# Mutating a minibinder against an archaeal TfoX N-terminal domain protein

A tryptophan near the start of the target chain marked one end of the binding site. Beyond it lay a surface rich in methionines and aromatic rings, bordered by arginines and lysines. The target was an archaeal TfoX N-terminal domain-containing protein, and the binder was a helical minibinder of 94 residues that met it mainly through its second helix.

Target sequence: MEWKKALAELVELLAQRMKKVDCQFREMFGYPAYFINGNMFTGVHAEDIFLRLSTSDIQKIMKTHSQVTPFEPMPGRAMSGYVVIPKTVHMNDKAFAEWLGRSIEYVSSLPPKQKKR

Starting binder: SSGEEIEEIEEEIEELMEEIEELLEELEELLKTLKDKKEVEKYMRQFVYLQMMFDKAQDEEEENPEKRAAELESMVGELKAMRAALREILREIQ

Modelled complex:
Amino acid sequence: MEWKKALAELVELLAQRMKKVDCQFREMFGYPAYFINGNMFTGVHAEDIFLRLSTSDIQKIMKTHSQVTPFEPMPGRAMSGYVVIPKTVHMNDKAFAEWLGRSIEYVSSLPPKQKKR
Amino acid sequence: SSGEEIEEIEEEIEELMEEIEELLEELEELLKTLKDKKEVEKYMRQFVYLQMMFDKAQDEEEENPEKRAAELESMVGELKAMRAALREILREIQ
């Protein structure tokens, strides 16, 4: 198992879309990740764009786009709540913007990371 | 009581993650001059996975504190094993 660098064209594609989003950026060993109020929602892992969605929206995106798959940052270990966005979706500006918007809305609705109320 | 126990486990996870991140950064720097980085890259992938799991667990409400504690304790065990392995690799290089 070898560590692959994040694919540069995906990093740039996602960075351009995030310019209009009020979010935080971090890199984890070269893998960009984006957060809203401390809640991660998208990034690039090797050659994949990953996206966090509500359970209901995961069901909808997989029904609408058959090439969407569960996100496995370690092979064989799926990360619930995350999917991989295939090229057929992220190269379609309208479709990708729609799902990214749903992800942003969902993650913005979550409790802040430090929630002691 | 169970809320305090969960907080203590979360603090332990954060401390373990800080230590592991430092070990990985040190190994990554040392291995820039070495030809075989595959074992350390495996641990980088595992670290990213566990960090995402921990972030997600903190973002979601879990009403069953026993289930939450068990999930966090599982992460502690995995992190401790990773820390031990990384310390051994670092010792072998030096």

All structures and changes in binding described here were predicted by computer, and none was measured at the bench. Each mutant was built on the working design, the best sequence up to that point, and compared with it.

## Glu41Asp and Asp59Asn

On binder helix 2, Glu41 lay against target Trp3 and hydrogen-bonded to its backbone, while Asp59 formed a salt bridge with target Arg52. The predicted effect of Glu41Asp and Asp59Asn on binding was neutral, and the starting design stayed in place.

Asp41 lost the backbone bond and sat near the like charge of target Glu2, while Asn59 hydrogen-bonded to target Asn39 and Arg52. Losses and gains may have balanced.

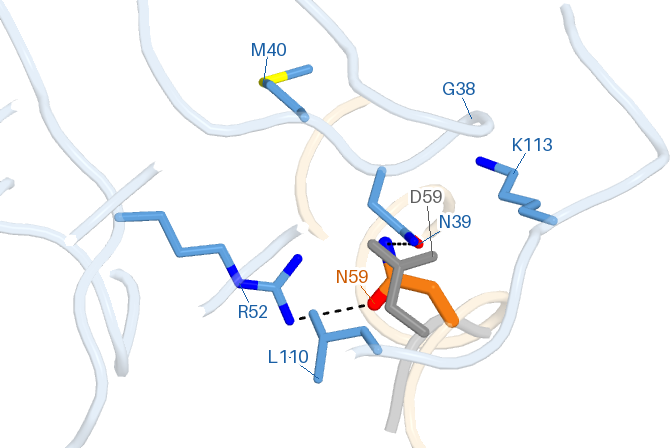
Asp59Asn is shown with the old side chain in gray, the new one in orange, and target residues including Asn39, Arg52 and Lys113 in blue. Each close-up shows one of several predicted models, with close polar atoms joined by dashes; some don't hold up in repeat predictions, and the text doesn't count them.

## Glu62Asp

Binder Glu62 sat in a loop and had no lasting contact with the target. Introduced alone, Glu62Asp was a predicted improvement for binding, and it entered the working design.

Asp62 also stayed clear of the target, but nearby binder Asp59 gained a salt bridge to target Lys113. The shorter side chain may have acted indirectly, by adjusting the loop.

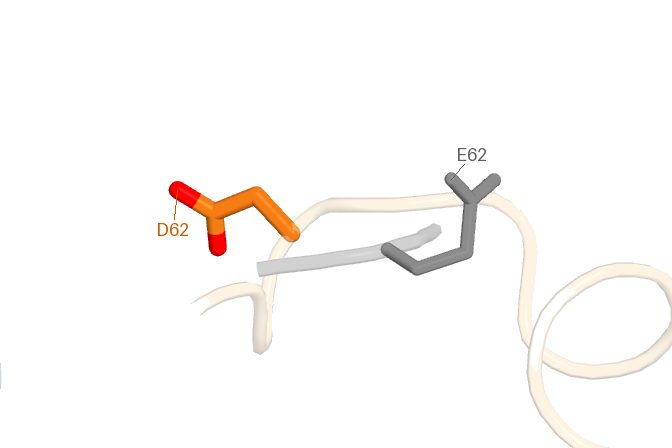
Glu62Asp is shown with the old binder overlaid on the new pose and no target residue near enough to draw.

## Met52Ile

Met52, in the middle of binder helix 2, nestled among target Met40, Phe50, Phe71 and Met79. The computed verdict on Met52Ile was that binding worsened, so methionine stayed.

Ile52 reached target Tyr82 but lost Phe50. Isoleucine branches close to the backbone and probably could not follow the longer, flexible methionine into this hydrophobic pocket.

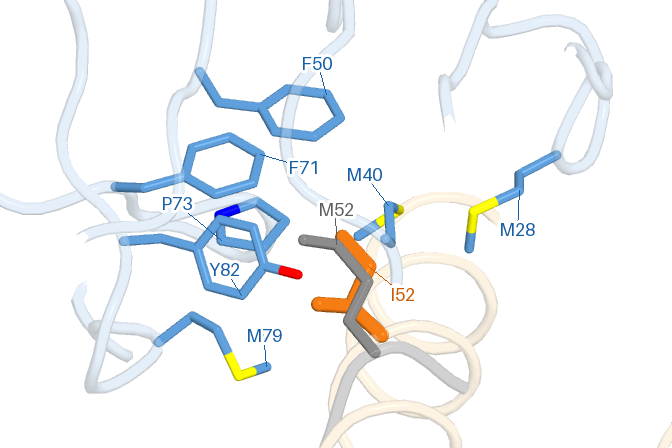
Met52Ile is shown among target Met40, Phe50, Phe71, Met79 and Tyr82.

## Phe47Tyr and Glu63Lys

Phe47 on binder helix 2 rested against target Phe29, while the loop residue Glu63 had no stable partner. Once Phe47Tyr and Glu63Lys were in the sequence, predicted affinity was far lower, and both were dropped.

Tyr47 still met target Phe29 and Lys63 grazed target Pro111, but the binder shifted, separating its Leu24, Arg45 and Gln51 from target Phe29, Trp3 and Met28, respectively. Either the added hydroxyl or the reversed charge could have caused the move.

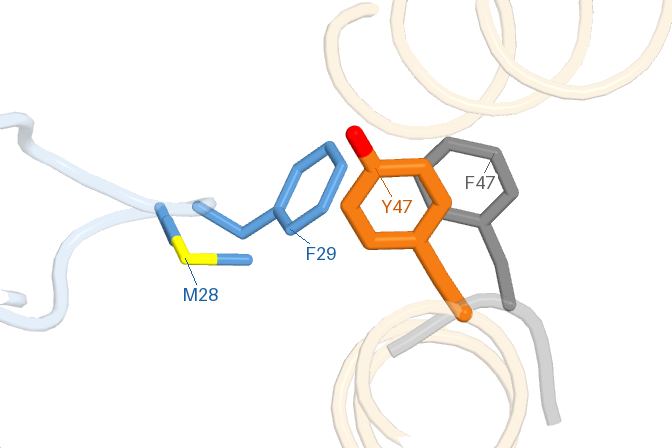
Phe47Tyr is shown beside target Met28 and Phe29.

## Glu14Lys and Gln46Tyr

Glu14 on binder helix 1 paired with target Lys116, and Gln46 on helix 2 touched target Met74. The mutant carrying Glu14Lys and Gln46Tyr was a predicted regression from the working design and was set aside.

Tyr46 kept the Met74 contact, Lys14 had no lasting partner, and binder Asp55 lost its salt bridge to target Lys113. Placing a positive charge near the target's basic tail was a plausible cause, although the tyrosine may have contributed.

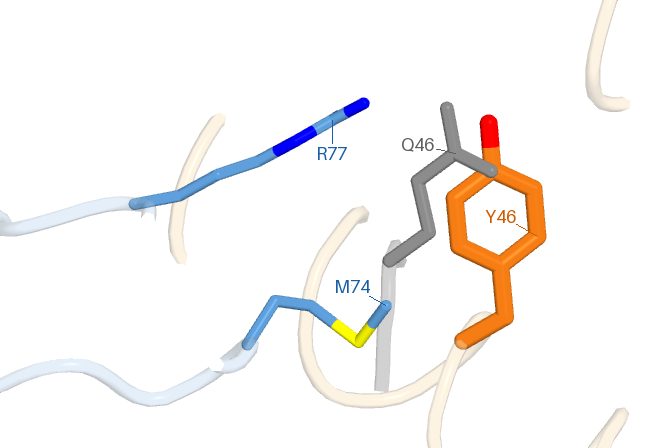
Gln46Tyr is shown with target Met74 and Arg77.

## Lys56Glu

Lys56 on binder helix 2 touched target Ser80 and hydrogen-bonded to it. With Lys56Glu, the binder was predicted to bind far less tightly, so lysine was retained.

Glu56 formed a salt bridge with target Arg52 and a hydrogen bond with Tyr82. However, the Ser80 bond disappeared, as did the bridge from binder Asp55 to target Lys113. The new pairings apparently did not repay those losses.

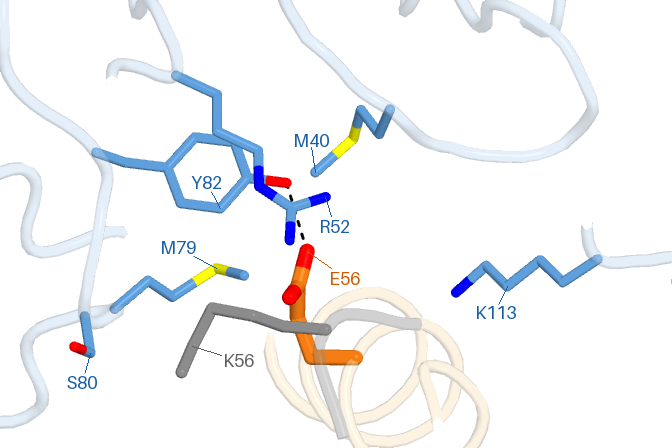
Lys56Glu is shown with target Arg52, Ser80, Tyr82 and Lys113.

## Met44Leu and Gln46Met

On binder helix 2, Met44 lay against target Trp3 and Phe29, and Gln46 against target Met74. The modelled effect of Met44Leu and Gln46Met on binding was negative, and neither was kept.

Both new side chains retained the old partners, while binder Asp59 lost its bridge to target Lys113. The local contacts did not explain the decline or single out either mutation.

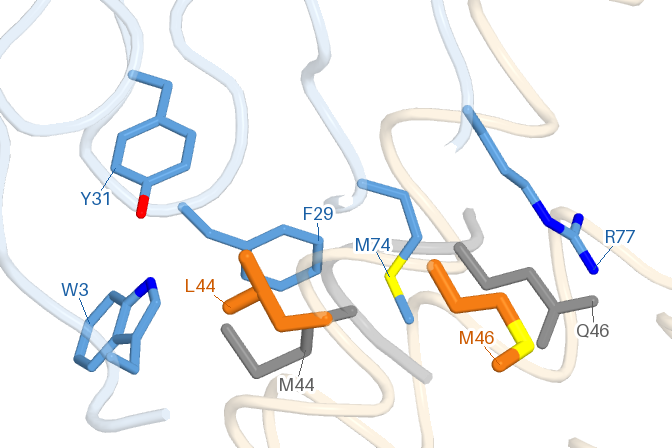
Met44Leu and Gln46Met are shown with target Trp3, Phe29 and Met74.

## Glu14Gln and Glu78Leu

Binder Glu14 and Glu78, on helices 1 and 3, formed salt bridges with target Lys116 and Arg77, respectively. Introduced together, Glu14Gln and Glu78Leu were a setback for predicted binding, and both glutamates stayed.

Gln14 only brushed target Arg117, and Leu78 made no persistent contact. Losing charge pairs at the site's basic rim probably mattered, though their separate shares remained unknown.

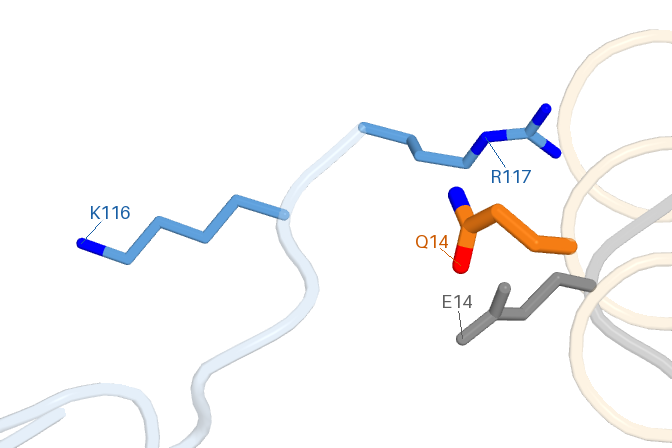
Glu14Gln is shown near target Lys116 and Arg117.

## Asp59Asn

In the working design, binder Asp59 formed salt bridges with target Arg52 and Lys113 and also touched Asn39 and Leu110. The verdict on Asp59Asn alone was weaker predicted binding, and the mutant was passed over.

Asn59 was left with a hydrogen bond to target Asn39. In this setting, the neutral amide seemed a poor exchange for a carboxylate between basic residues.

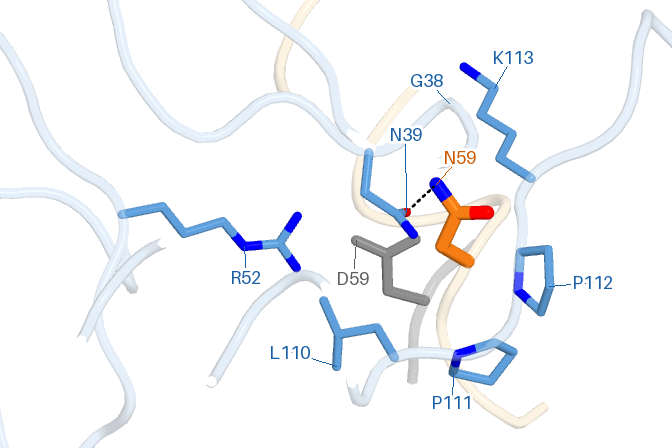
Asp59Asn is shown with target Asn39, Arg52, Leu110 and Lys113.

## Arg45Tyr and Asp59Asn

Arg45 on binder helix 2 lay against target Met1 and Trp3 and hydrogen-bonded to the Glu2 backbone, while binder Asp59 still bridged target Arg52 and Lys113. Once Arg45Tyr and Asp59Asn were in the sequence, computed affinity was far higher. Both joined Glu62Asp in the working design.

Tyr45 fitted against target Met1, Glu2, Trp3, Tyr31 and His45, and hydrogen-bonded to the backbones of Glu2 and Lys4. Asn59 bonded to target Asn39 and the Gly38 backbone, and binder Glu21 and Glu25 came against target Phe29.

Because Asp59Asn alone had been unfavorable, the tyrosine probably drove the gain, though the pair may have cooperated. Its rigid ring offered a broad face to this aromatic corner while still carrying a polar tip.

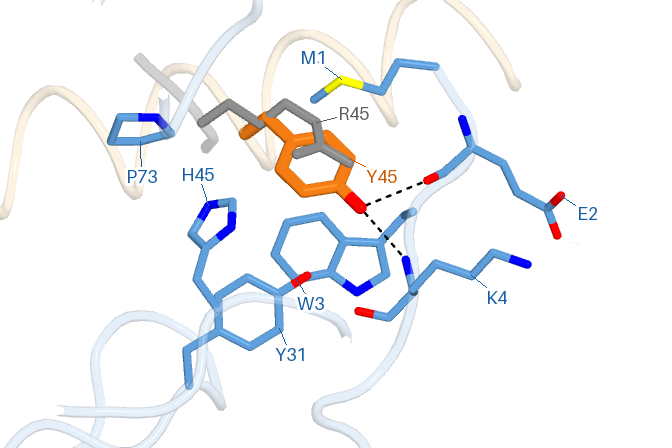
Arg45Tyr is shown among target Met1, Glu2, Trp3, Lys4, Tyr31 and His45.

## Glu41Asp

Binder Glu41 now touched target Glu2 and Trp3 and hydrogen-bonded to the Trp3 backbone. Glu41Asp was a large predicted regression from the working design and was rejected.

Asp41 kept those contacts, and binder Glu28 lost touch with target Phe29, which hardly explained so large a drop. The same mutation had been tolerated alongside Asp59Asn in the starting design, so the need for glutamate's reach may have depended on its neighbors.

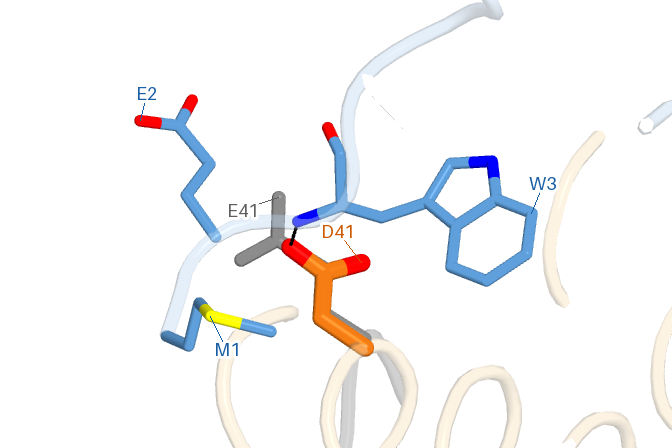
Glu41Asp is shown beside target Met1, Glu2 and Trp3.

## Met44Lys and Lys56Glu

Binder Met44 contacted target Trp3 and Phe29, while Lys56 now touched target Met79 and bonded to the Ser80 backbone. With Met44Lys and Lys56Glu, the binder was expected to bind less tightly, and neither was adopted.

Lys44 kept both aromatic partners, and Glu56 again traded target Ser80 for Arg52 and Tyr82. Binder Glu25 and Glu28 came away from target Phe29. The cost could have come from crowding a charge against the rings, from losing the Ser80 bond, or from both.

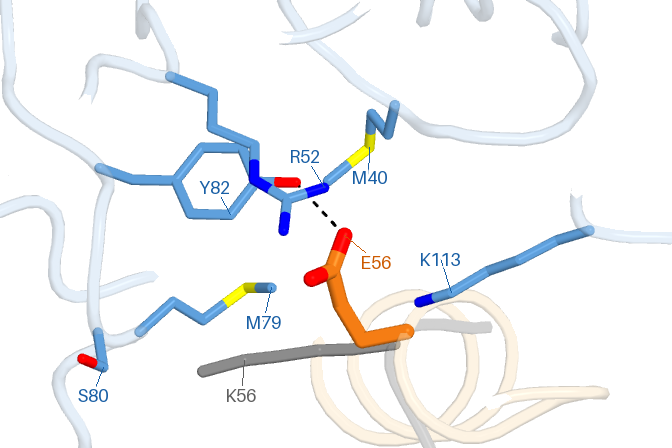
Lys56Glu is shown with target Arg52, Met79, Ser80 and Tyr82.

## Phe54Lys

Phe54 belonged to binder helix 2 but had no sustained contact with the target. The predicted effect of Phe54Lys on binding was strongly negative, so phenylalanine remained.

Lys54 did not engage the target either, yet contacts rearranged elsewhere: binder Glu21 and Glu25 left target Phe29, and binder Met52 left target Met28. The phenylalanine may have supported the packing of the binder's own helices, a role poorly suited to a charged residue.

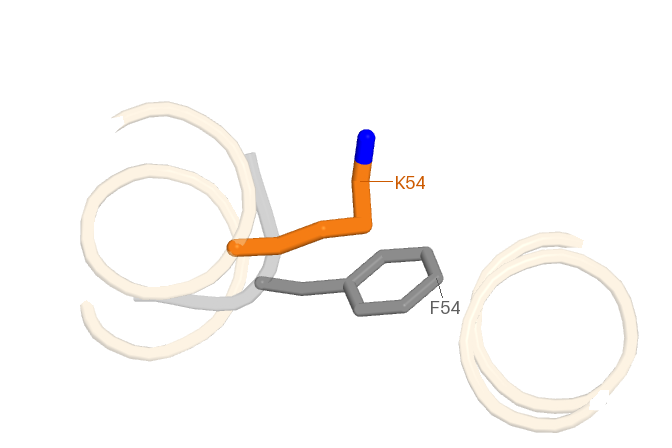
Phe54Lys is shown with no target residue close enough to draw.

## Glu41Asp and Lys42Asp

Binder Glu41 held target Glu2 and Trp3, and its helix neighbor Lys42 touched target Met74. Introduced into this binder, Glu41Asp and Lys42Asp were a major setback for modelled binding and were discarded.

Asp41 kept its partners, while Asp42 left Met74 and hydrogen-bonded to the backbone of target Met1. Binder Asn59 lost its bond to target Asn39. Glu41Asp alone had already caused a large decline, so Lys42Asp evidently failed to rescue it, but was not shown to be harmful itself.

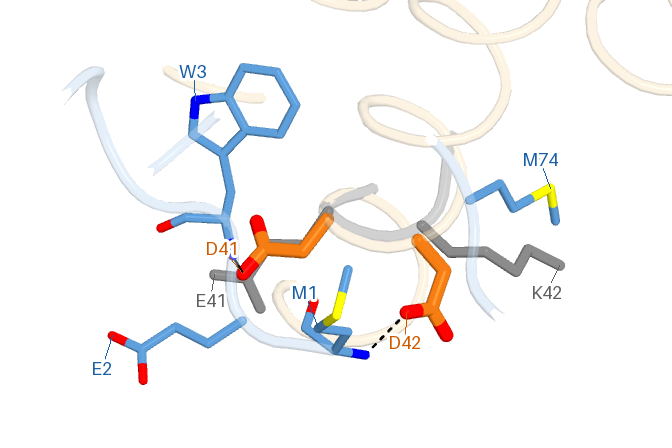
Glu41Asp and Lys42Asp are shown with target Met1, Glu2, Trp3 and Met74.

## Met44Lys and Tyr49Val

On binder helix 2, Met44 met target Trp3 and Phe29, and Tyr49 lay across target Pro73, Met74 and Arg77. The computed verdict on Met44Lys with Tyr49Val was much weaker binding, and the working design stood.

Lys44 stayed against the rings, Val49 fell short of Arg77, and binder Glu41 lost its bond to the target Trp3 backbone. Both the added charge and valine's smaller surface were plausible causes.

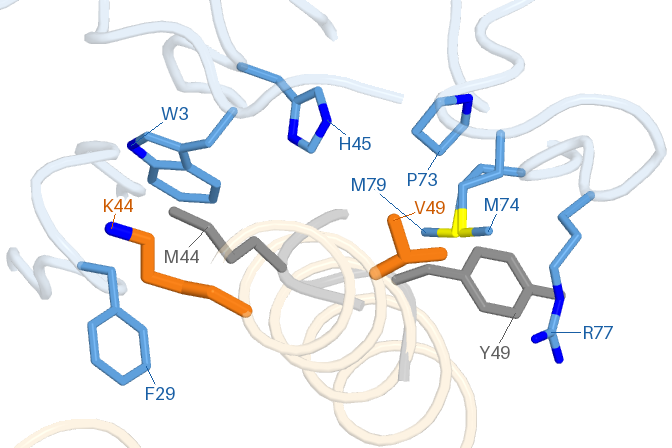
Tyr49Val and Met44Lys are shown with target Trp3, Phe29, Pro73, Met74 and Arg77.

## Asp55Tyr and Lys56Glu

Asp55 on binder helix 2 formed salt bridges with target Arg26 and Lys113, while Lys56 engaged target Met79 and Ser80. Once Asp55Tyr and Lys56Glu were in the sequence, predicted affinity was about unchanged, and the pair was not carried forward.

Tyr55 hydrogen-bonded to target Arg26 and lay against Met28 and Phe35, while Glu56 touched only target Tyr82. Since earlier mutants containing Lys56Glu had fared poorly, the new aromatic packing may have offset a penalty. Asp55Tyr was never tried alone.

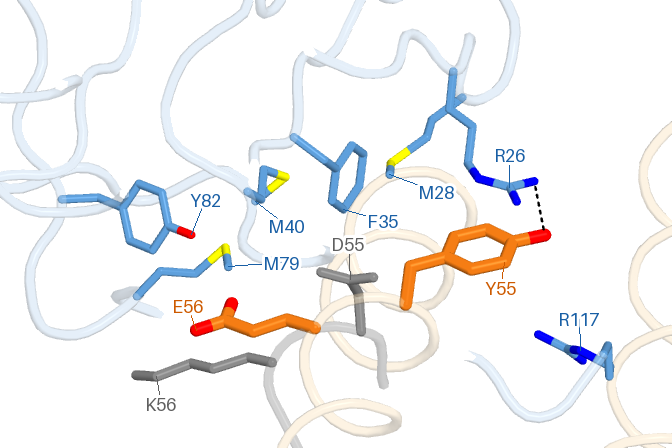
Asp55Tyr and Lys56Glu are shown with target Arg26, Met28, Phe35 and Tyr82.

## Val48Gln and Asn59His

Val48 on binder helix 2 sat against target Trp3 and Tyr31, while Asn59 bonded to target Gly38 and Asn39 and touched Lys113. Val48Gln with Asn59His was a steep predicted regression from the working design, and neither was retained.

Gln48 kept the same neighbors, and His59 exchanged the backbone bond to target Gly38 for one to Pro111. Placing a polar amide against aromatic rings may have been costly, but the bulkier histidine could not be ruled out.

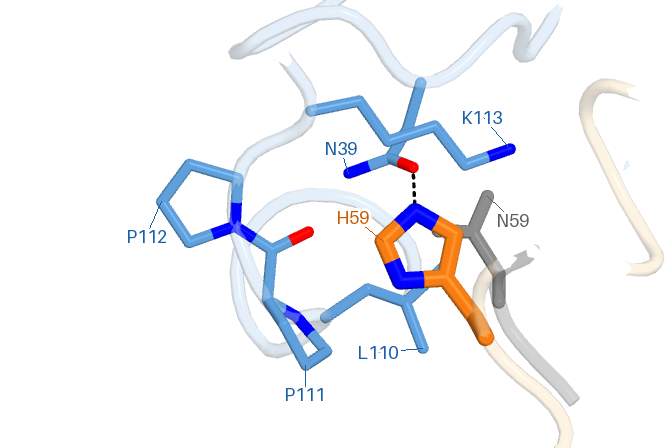
Asn59His is shown near target Asn39, Pro111 and Lys113, with the old binder overlaid on the new pose.

## Met44Lys and Tyr45Ile

Binder Met44 touched target Trp3 and Phe29, while Tyr45 linked the target's N terminus with its Tyr31 and His45. With Met44Lys and Tyr45Ile, the binder was predicted to bind far less tightly, and both were dropped.

Lys44 kept its partners, but Ile45 lost target Tyr31, His45 and the backbone hydrogen bonds. Binder Glu21, Glu25 and Glu28 all left target Phe29. These losses fitted an important role for the tyrosine, although every mutant containing Met44Lys had also declined.

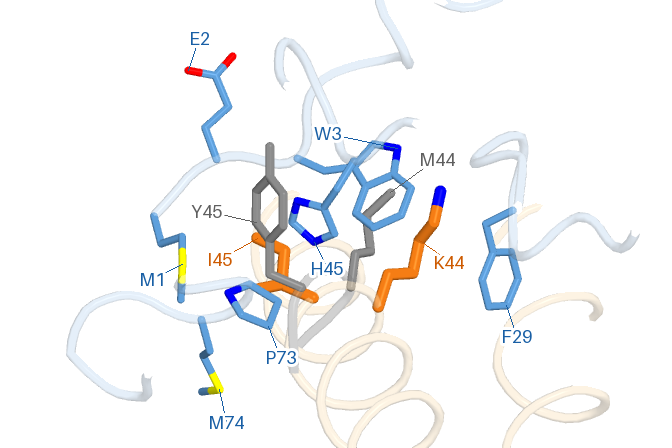
Tyr45Ile and Met44Lys are shown with target Met1, Glu2, Trp3, Phe29 and His45.

## The final design and the target's preferences

The best design overall carried Arg45Tyr, Asp59Asn and Glu62Asp. Its predicted binding was far better than that of the starting design, and its interface was modelled with confidence.

Final binder: SSGEEIEEIEEEIEELMEEIEELLEELEELLKTLKDKKEVEKYMYQFVYLQMMFDKAQNEEDENPEKRAAELESMVGELKAMRAALREILREIQ

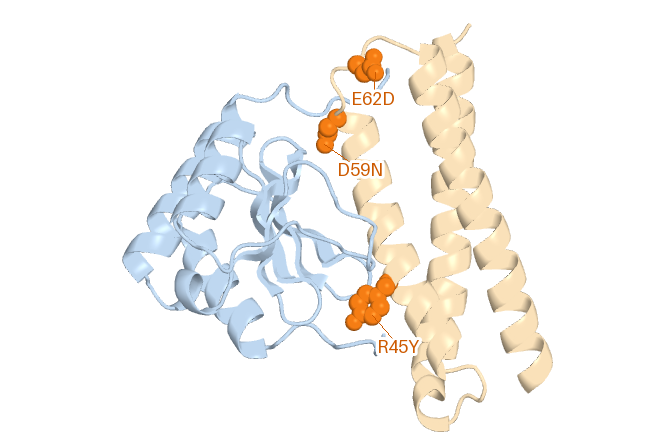
The whole final complex is shown with the target in pale blue, the binder in pale orange, and side chains that differ from the start as orange spheres.

The predictions favored a binder whose second helix laid hydrophobic side chains along the target's aromatic and methionine-rich surface. The clearest preferences were Tyr45, reaching from the target's N-terminal backbone to its Tyr31 and His45, and flexible Met52, reaching target Phe50. Binder Met44, Phe47, Val48 and Tyr49 covered target Trp3, Phe29, Tyr31 and Met74, though they were only ever changed in double mutants.

Around that core, the predictions favored the longer acid Glu41 beside target Trp3, Lys56 beside target Ser80 and, in the presence of Tyr45, Asn59 beside target Gly38 and Asn39. Binder acids such as Asp55 and Glu78 complemented the basic rim, although tyrosine remained a candidate at position 55. Away from the interface, binder Phe54 and the short loop residue Asp62 were preferred.

The predictions argued against isoleucine at binder position 52, lysine at 54, an uncompensated charge reversal at 56, and shortening Glu41 once Tyr45 was present. Less directly, they disfavored charged or polar side chains at 44 and 48 and the removal of acids facing the target's basic rim.